# Reading a nanobody interface on an Acinetobacter exonuclease domain-containing protein

The target is an exonuclease domain-containing protein from Acinetobacter: MDMQIGLIFDTETNKLHGEIIEAAVLEVFILDGELRLLNAGHVFGRYKPSESICLGAMATHHIIDEDLENCPPASSFRFPSDLDTTYLIGHNIDYDIDAVKKTDYILPEKFHAICTLAMARRLWPTLETHTLSALAYHISHDRDATREHLKDAHSAITDCYTTFDLLKVIVEQQNIQTMDELAKFAESCRYPTHIFFGDFKGCAISDMETDDLVYLFAKTKDKFLKSSLENELEHRQQEHMFNSDQESLPF

The starting binder is a nanobody: EVQLVESGGGVVQPGRSLRLSCAASGFTRNWLPWSWVRQAPGKGLEWIGDIFPFGSTSYNPSLKSLVTISRDDSTNTLYLQMNSLRAEDTAIYYCAKVVIEGGQVIELWGKGTLVTVSS

Folding the sequences together gives this model.
Amino acid sequence: MDMQIGLIFDTETNKLHGEIIEAAVLEVFILDGELRLLNAGHVFGRYKPSESICLGAMATHHIIDEDLENCPPASSFRFPSDLDTTYLIGHNIDYDIDAVKKTDYILPEKFHAICTLAMARRLWPTLETHTLSALAYHISHDRDATREHLKDAHSAITDCYTTFDLLKVIVEQQNIQTMDELAKFAESCRYPTHIFFGDFKGCAISDMETDDLVYLFAKTKDKFLKSSLENELEHRQQEHMFNSDQESLPF
Amino acid sequence: EVQLVESGGGVVQPGRSLRLSCAASGFTRNWLPWSWVRQAPGKGLEWIGDIFPFGSTSYNPSLKSLVTISRDDSTNTLYLQMNSLRAEDTAIYYCAKVVIEGGQVIELWGKGTLVTVSS
């Protein structure tokens, strides 16, 4: 049996949708339904962006331009050839993948993007927020230890370990046995069951009025949300036709 | 300076229980894995288990029913409770901890404490 290795990957950037200034990975695998570390992690170090760090980013990760002055350029980031990128895991991992796409490195075309944000939203849809730090408290059995760990939040390697603990809970609760099973579960979770922003925040799609679903379907640019709304509207149309004396649709 | 110091080893009779301690000095953060590992005479290192930042544990399956790992964050101390000790549990017991220092991942090891299970 080939052991499937996943990469928990995290980056810090110089601005929203910017260049990588810090990156780290943890190599992980699943054995007997338990997520395990292959090693203690790998810190890629820090990188100098082509533009200075914006104040919003600086306030988040506390990296300043002076820290990066003698670092290699952000465009030079790459995954070493001995790291298998087939399973990329992260909290809002698409953000980190987009950051890699701004470098000279070309990711292989076939990989699985396993988003712990999407999975957490599926599993705990009524939480006030799904930030990595909030989820750390949600899963915690030791809030004093959690608070100490989170003092270094927004360091790439620290956030990798936080993501590991979150994923460990998810793997155990969902009885996931392989990275392929995890990837399939994660993909299904990209299709939301609840609204996580705006006027409808916190609402289950299945409980929303049809007119509100139609309104939101017309407005959203998020393809996964759009698909979830469409599926619910189609389901209601089929239920109406099956259970109704009338042939008309209730849109 | 960050140090790990194990204690509580010694000679113990088969069937008895023993609790080992690992005190961490010079560093108070406990959010990365903290582990027990042992080495029996003439053998390689054997992982016993980990405790993770949020309180979950993982154990070597062959030892899972015999050991419990816990920690006390107020004293920055890791514990290993071992029950129903057998002669094959004779080993040097090490604690190890992952820390981040200056942006680098560092594995710290104690010097070990000897446990001898003997009548």

The site spans a largely helical stretch of the target, from Ala136 to Lys168, and a neighboring strand and loop, from Glu34 to Ala40. At the start, the binder's CDR1 loop lies against target His149, Asp152 and Tyr161. CDR2 reaches from target His141 across to Phe164, Lys168 and Glu34, while CDR3 covers target Ala40 and Ile157. Numbering is sequential along each chain and follows no antibody scheme.

All structures and effects on binding here are computed, not measured, and reflect a prediction model's view of the interface. Each mutant is made from and compared with the template, the best design so far.

## 1. Phe52Glu

What happens when Phe52Glu puts an acid in place of a CDR2 aromatic ring? Predicted binding is reduced, and the template stays as it is. Binder Phe52 rests against target Phe164 and Lys168, whereas the mutant cannot be placed reliably on the target. A carboxylate is probably a poor substitute for the ring's broad nonpolar face.

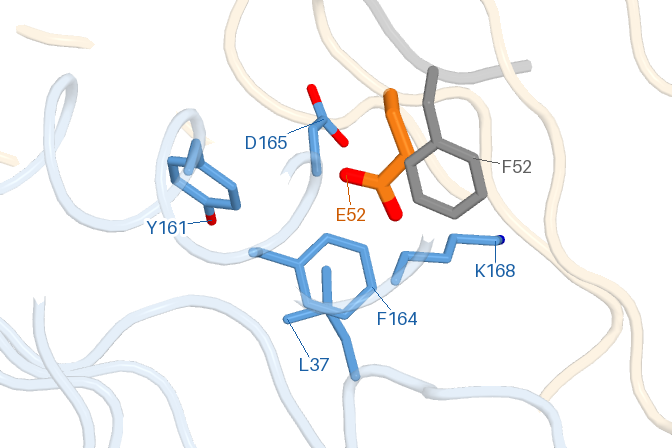
Phe52Glu, with the old side chain in gray, the new one in orange, and target Leu37, Tyr161, Phe164, Asp165 and Lys168 in blue. In every panel, a dashed line is a polar contact in that particular model; the text follows the consensus of the predictions, so the two can differ.

## 2. Ser58Tyr

How does the much larger side chain of Ser58Tyr fare in CDR2? It is expected to hurt, so serine stays. Binder Ser58 hydrogen-bonds to target Glu34 and Lys168, and with tyrosine no dependable binding arrangement emerges. Tyrosine also has a hydroxyl, but may hold it too far out to serve the same partners.

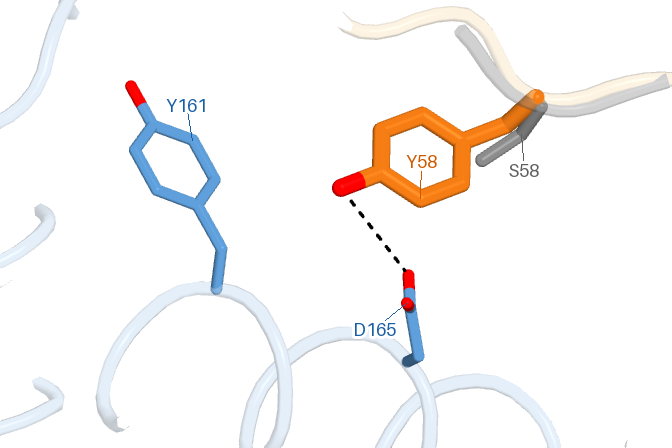
Ser58Tyr, with the old binder superposed on the new pose and target Tyr161 and Asp165 drawn.

## 3. Pro33Gly

What comes of removing a CDR1 side chain with Pro33Gly? Predicted binding is essentially unchanged, and the edit is not carried forward. Glycine gives up proline's contact with target Tyr161 and finds no lasting partner, while binder Trp31 loses touch with target Glu148. Those contacts apparently contribute little.

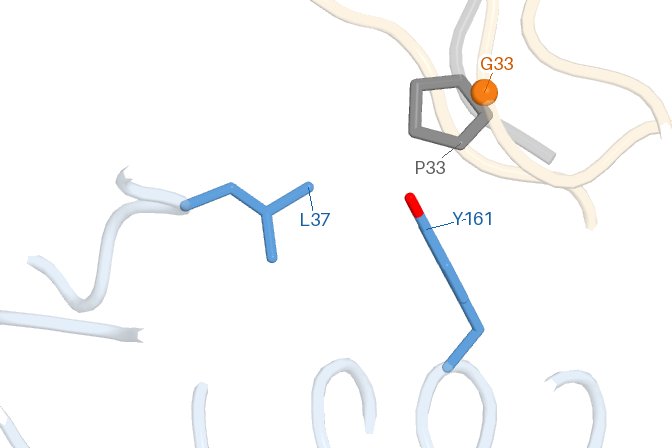
Pro33Gly beside target Leu37 and Tyr161.

## 4. Ser58Asn

Does it matter if Ser58Asn trades one polar residue for another? The modelled interaction gets weaker, and the template keeps serine. In place of serine's hydrogen bonds to target Glu34 and Lys168, there is only an uncertain placement of the binder. Asparagine can both donate and accept hydrogen bonds, so size and geometry seem to matter here as well as polarity.

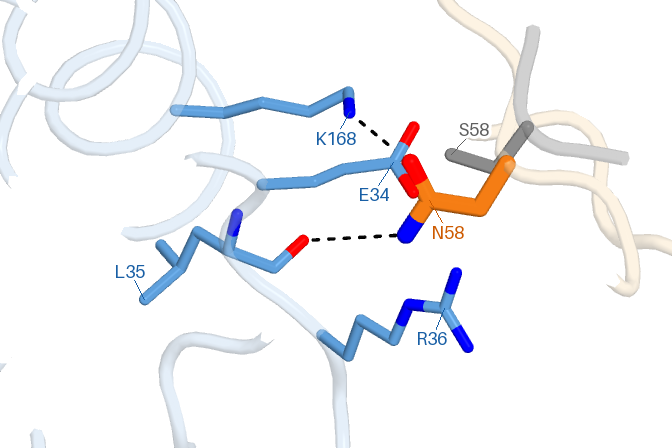
Ser58Asn with target Glu34, Leu35, Arg36 and Lys168.

## 5. Pro33Arg

What does a long, positive side chain do in CDR1, as in Pro33Arg? The modelled interface improves, and this mutant becomes the template. Where proline touched target Tyr161, arginine lies against target Leu37. Binder Ser56 also gains a hydrogen bond to target Asp165, while binder Trp31 loses its contact with target Glu148.

Since glycine made no real difference, the gain likely comes from adding arginine more than from removing proline. No salt bridge appears, but arginine's long hydrocarbon stem can suit a nonpolar neighbor such as leucine.

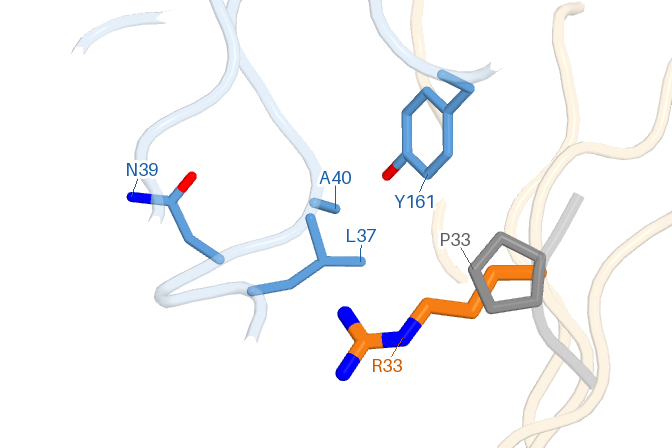
Pro33Arg among target Leu37, Asn39, Ala40 and Tyr161.

## 6. Arg29Lys

How does the complex respond to Arg29Lys, which preserves a positive charge in CDR1? The modelled interaction stays about the same, and arginine is retained. Binder Arg29 formed a salt bridge with target Asp152 at the start, but in this template it sits near the similarly charged target Lys151. Lysine makes no consistent contact, suggesting that the position is peripheral.

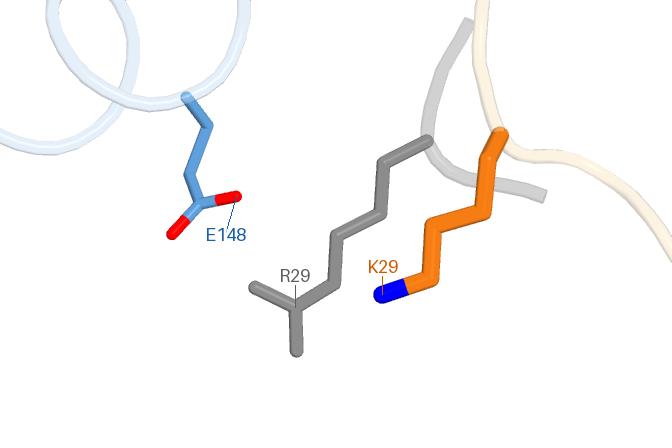
Arg29Lys shown with target Glu148.

## 7. Ile100Tyr

What follows when Ile100Tyr brings an aromatic ring into CDR3? The edit is predicted to stabilize the complex and joins the template. Isoleucine touched target Ile157; tyrosine keeps that contact and extends to target Ser155. Elsewhere, binder Asn30 now meets target Asp152. A longer side chain with a polar tip plausibly suits this border between nonpolar and polar surface.

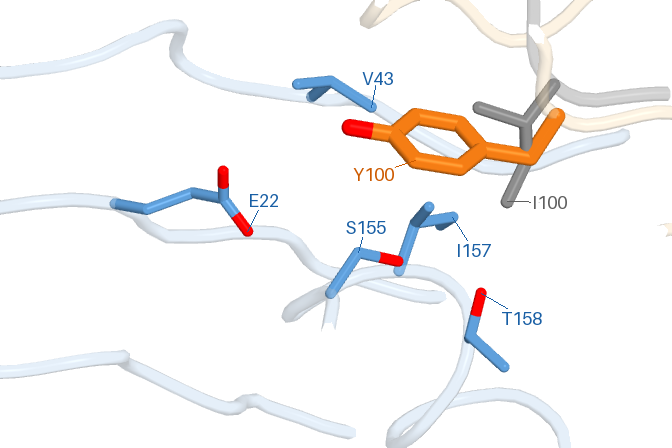
Ile100Tyr with target Glu22, Val43, Ser155, Ile157 and Thr158.

## 8. Phe54Leu + Tyr59Val

What if Phe54Leu + Tyr59Val replaces two CDR2 rings with smaller aliphatic groups? Predicted binding is greatly improved, and both edits enter the template. Like phenylalanine, binder Leu54 nestles among target Ala136, Thr146, His149 and Asp165, with a backbone-to-backbone hydrogen bond to target His141. It gives up target Leu150 and Thr162 and picks up Ile139.

Binder position 59 only grazes target Glu34 and Arg36, before and after. Meanwhile, binder Pro61 gains contact with target Arg36, and binder Phe52 loses contact with target Asp165. Leucine may fit its pocket more comfortably, or valine may let the neighboring framework settle closer, but neither edit is tested alone.

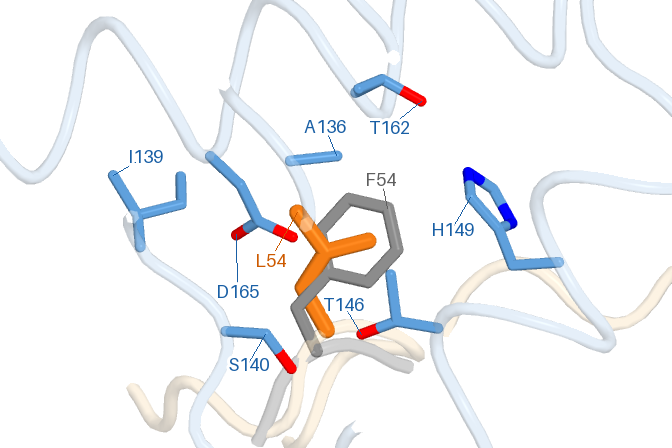
Phe54Leu among target Ala136, Ile139, Ser140, Thr146, His149, Thr162 and Asp165.

## 9. Gly55Phe

What is the effect of adding a ring at the next CDR2 position with Gly55Phe? The modelled interface deteriorates, so glycine remains. Glycine only brushes target His141 and Asp142. Phenylalanine presses against Asp142, but the backbone hydrogen bond between binder Leu54 and target His141 disappears. Bulk, or the loss of glycine's flexibility, may push the loop out of alignment.

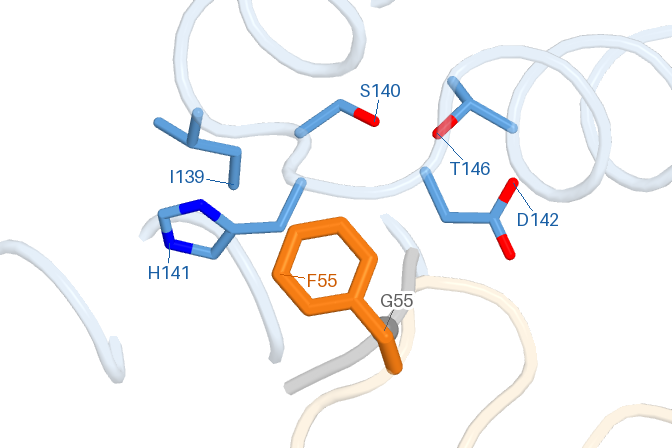
Gly55Phe near target Ile139, Ser140, His141, Asp142 and Thr146.

## 10. Pro53Ile

How does Pro53Ile play out on the other side of binder Leu54? It is predicted to destabilize the complex and is set aside. Isoleucine keeps proline's contact with target His149 and adds target Tyr161, yet Leu54 again loses its backbone bond to target His141. Proline's rigidity probably holds CDR2 in a shape that is worth more than the extra contact.

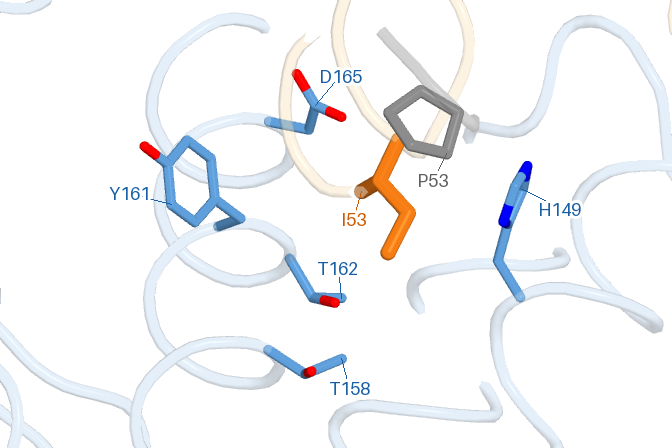
Pro53Ile with target His149, Thr158, Tyr161, Thr162 and Asp165.

## 11. Leu32Asn + Leu54Arg

What happens when Leu32Asn + Leu54Arg swaps leucines in CDR1 and CDR2 for polar residues? The modelled interaction gets much weaker, and neither edit is kept. The binder docks differently, with its residue 32 moving from target Tyr161 to Val43. Binder Arg54 leaves the leucine's pocket and the bond to target His141, forming instead a salt bridge with target Asp152 and hydrogen bonds to target His62 and the backbone of Lys151 and Ala153.

These new bonds evidently do not make up for the lost fit. The pocket may exclude a long charged side chain, although either edit could be responsible.

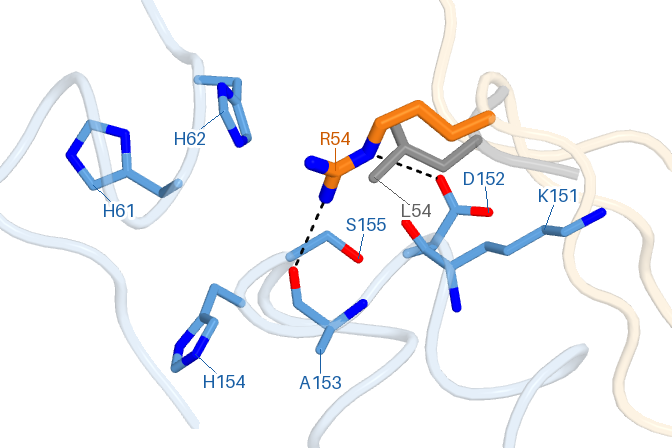
Leu54Arg, with the old binder overlaid on the new pose, near target His62, Lys151, Asp152 and Ala153.

## 12. Ser58Arg

What does Ser58Arg do by introducing a positive charge into CDR2? Predicted binding is sharply reduced, leaving the template unaltered. Serine's links to target Glu34 and Lys168 give way to a complex with no well-defined arrangement. Arginine could in principle pair with Glu34, but it is probably too long and may also be repelled by Lys168.

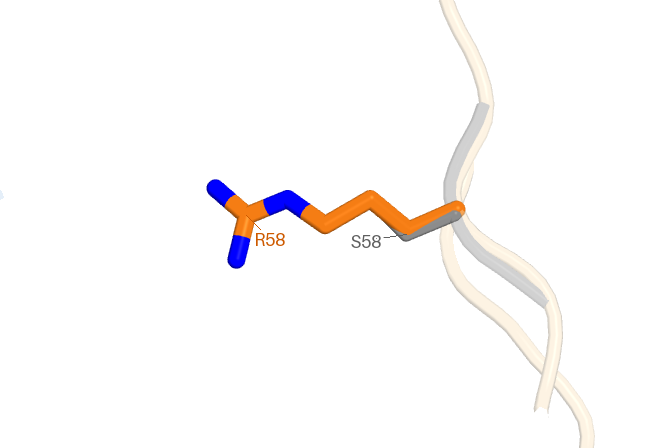
Ser58Arg, with the old binder superposed on the new pose and no target residue near enough to draw.

## 13. Ser58Tyr

How does Ser58Tyr behave in the present template? It is expected to hurt badly and is again dropped. This time tyrosine has a defined position, touching target Glu34, Leu35, Arg36, Phe164 and Lys168 and hydrogen-bonding to the Leu35 backbone. However, serine's hydrogen bonds to Glu34 and Lys168 are gone, as is the bond from the binder's Thr57 backbone to Lys168. Broader contact seems a poor trade for that close polar network.

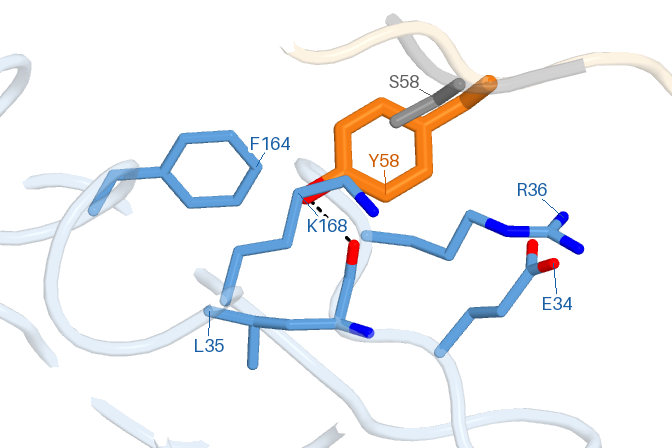
Ser58Tyr among target Glu34, Leu35, Arg36, Phe164 and Lys168.

## 14. Leu32Val + Ser56Ala

What results from trimming side chains in CDR1 and CDR2 with Leu32Val + Ser56Ala? The modelled interface deteriorates severely, and both edits are discarded. In the template, binder Leu32 leans on target Tyr161 and binder Ser56 hydrogen-bonds to target Asp165; the mutant has no trustworthy docking position. Valine has less reach and alanine lacks the hydroxyl, but their separate costs are unknown.

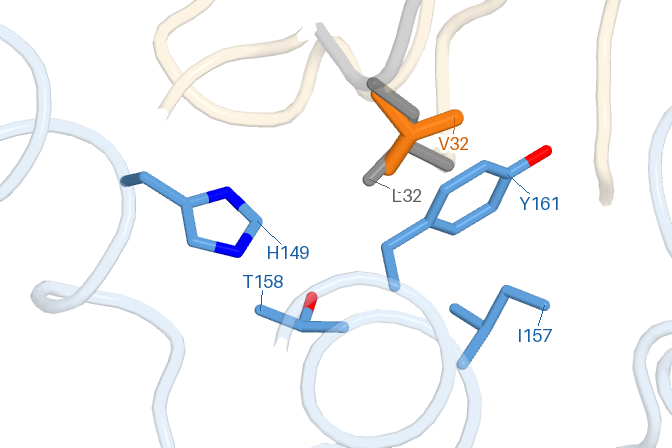
Leu32Val with target His149, Ile157, Thr158 and Tyr161.

## 15. Arg33Asp

What does reversing a CDR1 charge with Arg33Asp bring? The modelled interaction gets weaker, so arginine stays. Arginine lies against target Leu37, whereas aspartate scarcely reaches Leu37 or Tyr161. This fits the earlier suggestion that length is useful here, though the change in charge may also contribute.

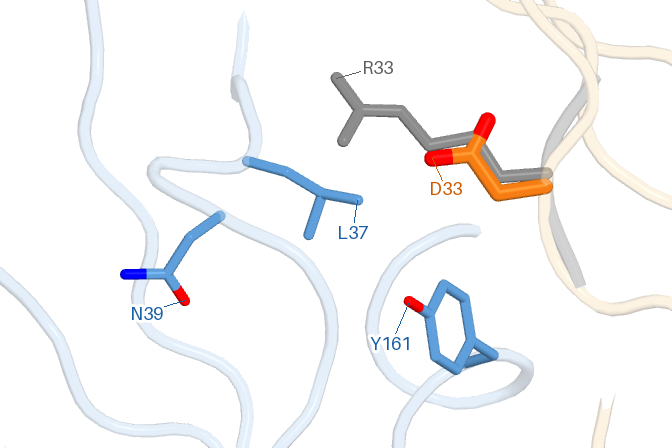
Arg33Asp beside target Leu37, Asn39 and Tyr161.

## What this target wants from a binder

The best design carries Pro33Arg + Phe54Leu + Tyr59Val + Ile100Tyr. Its interface is modelled with confidence, and its predicted binding is greatly improved over the start.

Its sequence is: EVQLVESGGGVVQPGRSLRLSCAASGFTRNWLRWSWVRQAPGKGLEWIGDIFPLGSTSVNPSLKSLVTISRDDSTNTLYLQMNSLRAEDTAIYYCAKVVYEGGQVIELWGKGTLVTVSS

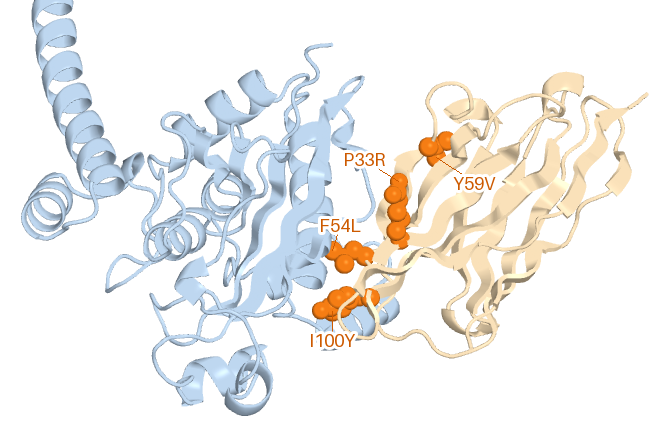
The whole final complex, with the target in pale blue, the binder in pale orange and the side chains that differ from the start as orange spheres.

The predictions favor an interface centered on CDR2. Binder position 54 suits a nonpolar side chain beside target Ala136, Ile139, Thr146 and His149, with leucine doing best when introduced together with Val59. Pro53 and Gly55 on either side appear to preserve its backbone bond to target His141. Binder Phe52 supplies an aromatic face to target Leu37, Tyr161 and Phe164. Small, polar Ser58 links target Glu34 and Lys168, and outperforms every replacement tried.

Around this core, the models prefer a long arginine at binder position 33 against target Leu37, and tyrosine at 100 against target Ile157. They also favor keeping binder Leu32 on target Tyr161 and binder Ser56 on target Asp165, though that evidence comes only from paired edits.

The changes to avoid in the binder, according to these predictions, are acids at 33 or 52, larger side chains at 58, and bulky replacements at 53 or 55 that add contact at the cost of the backbone hydrogen bond to target His141.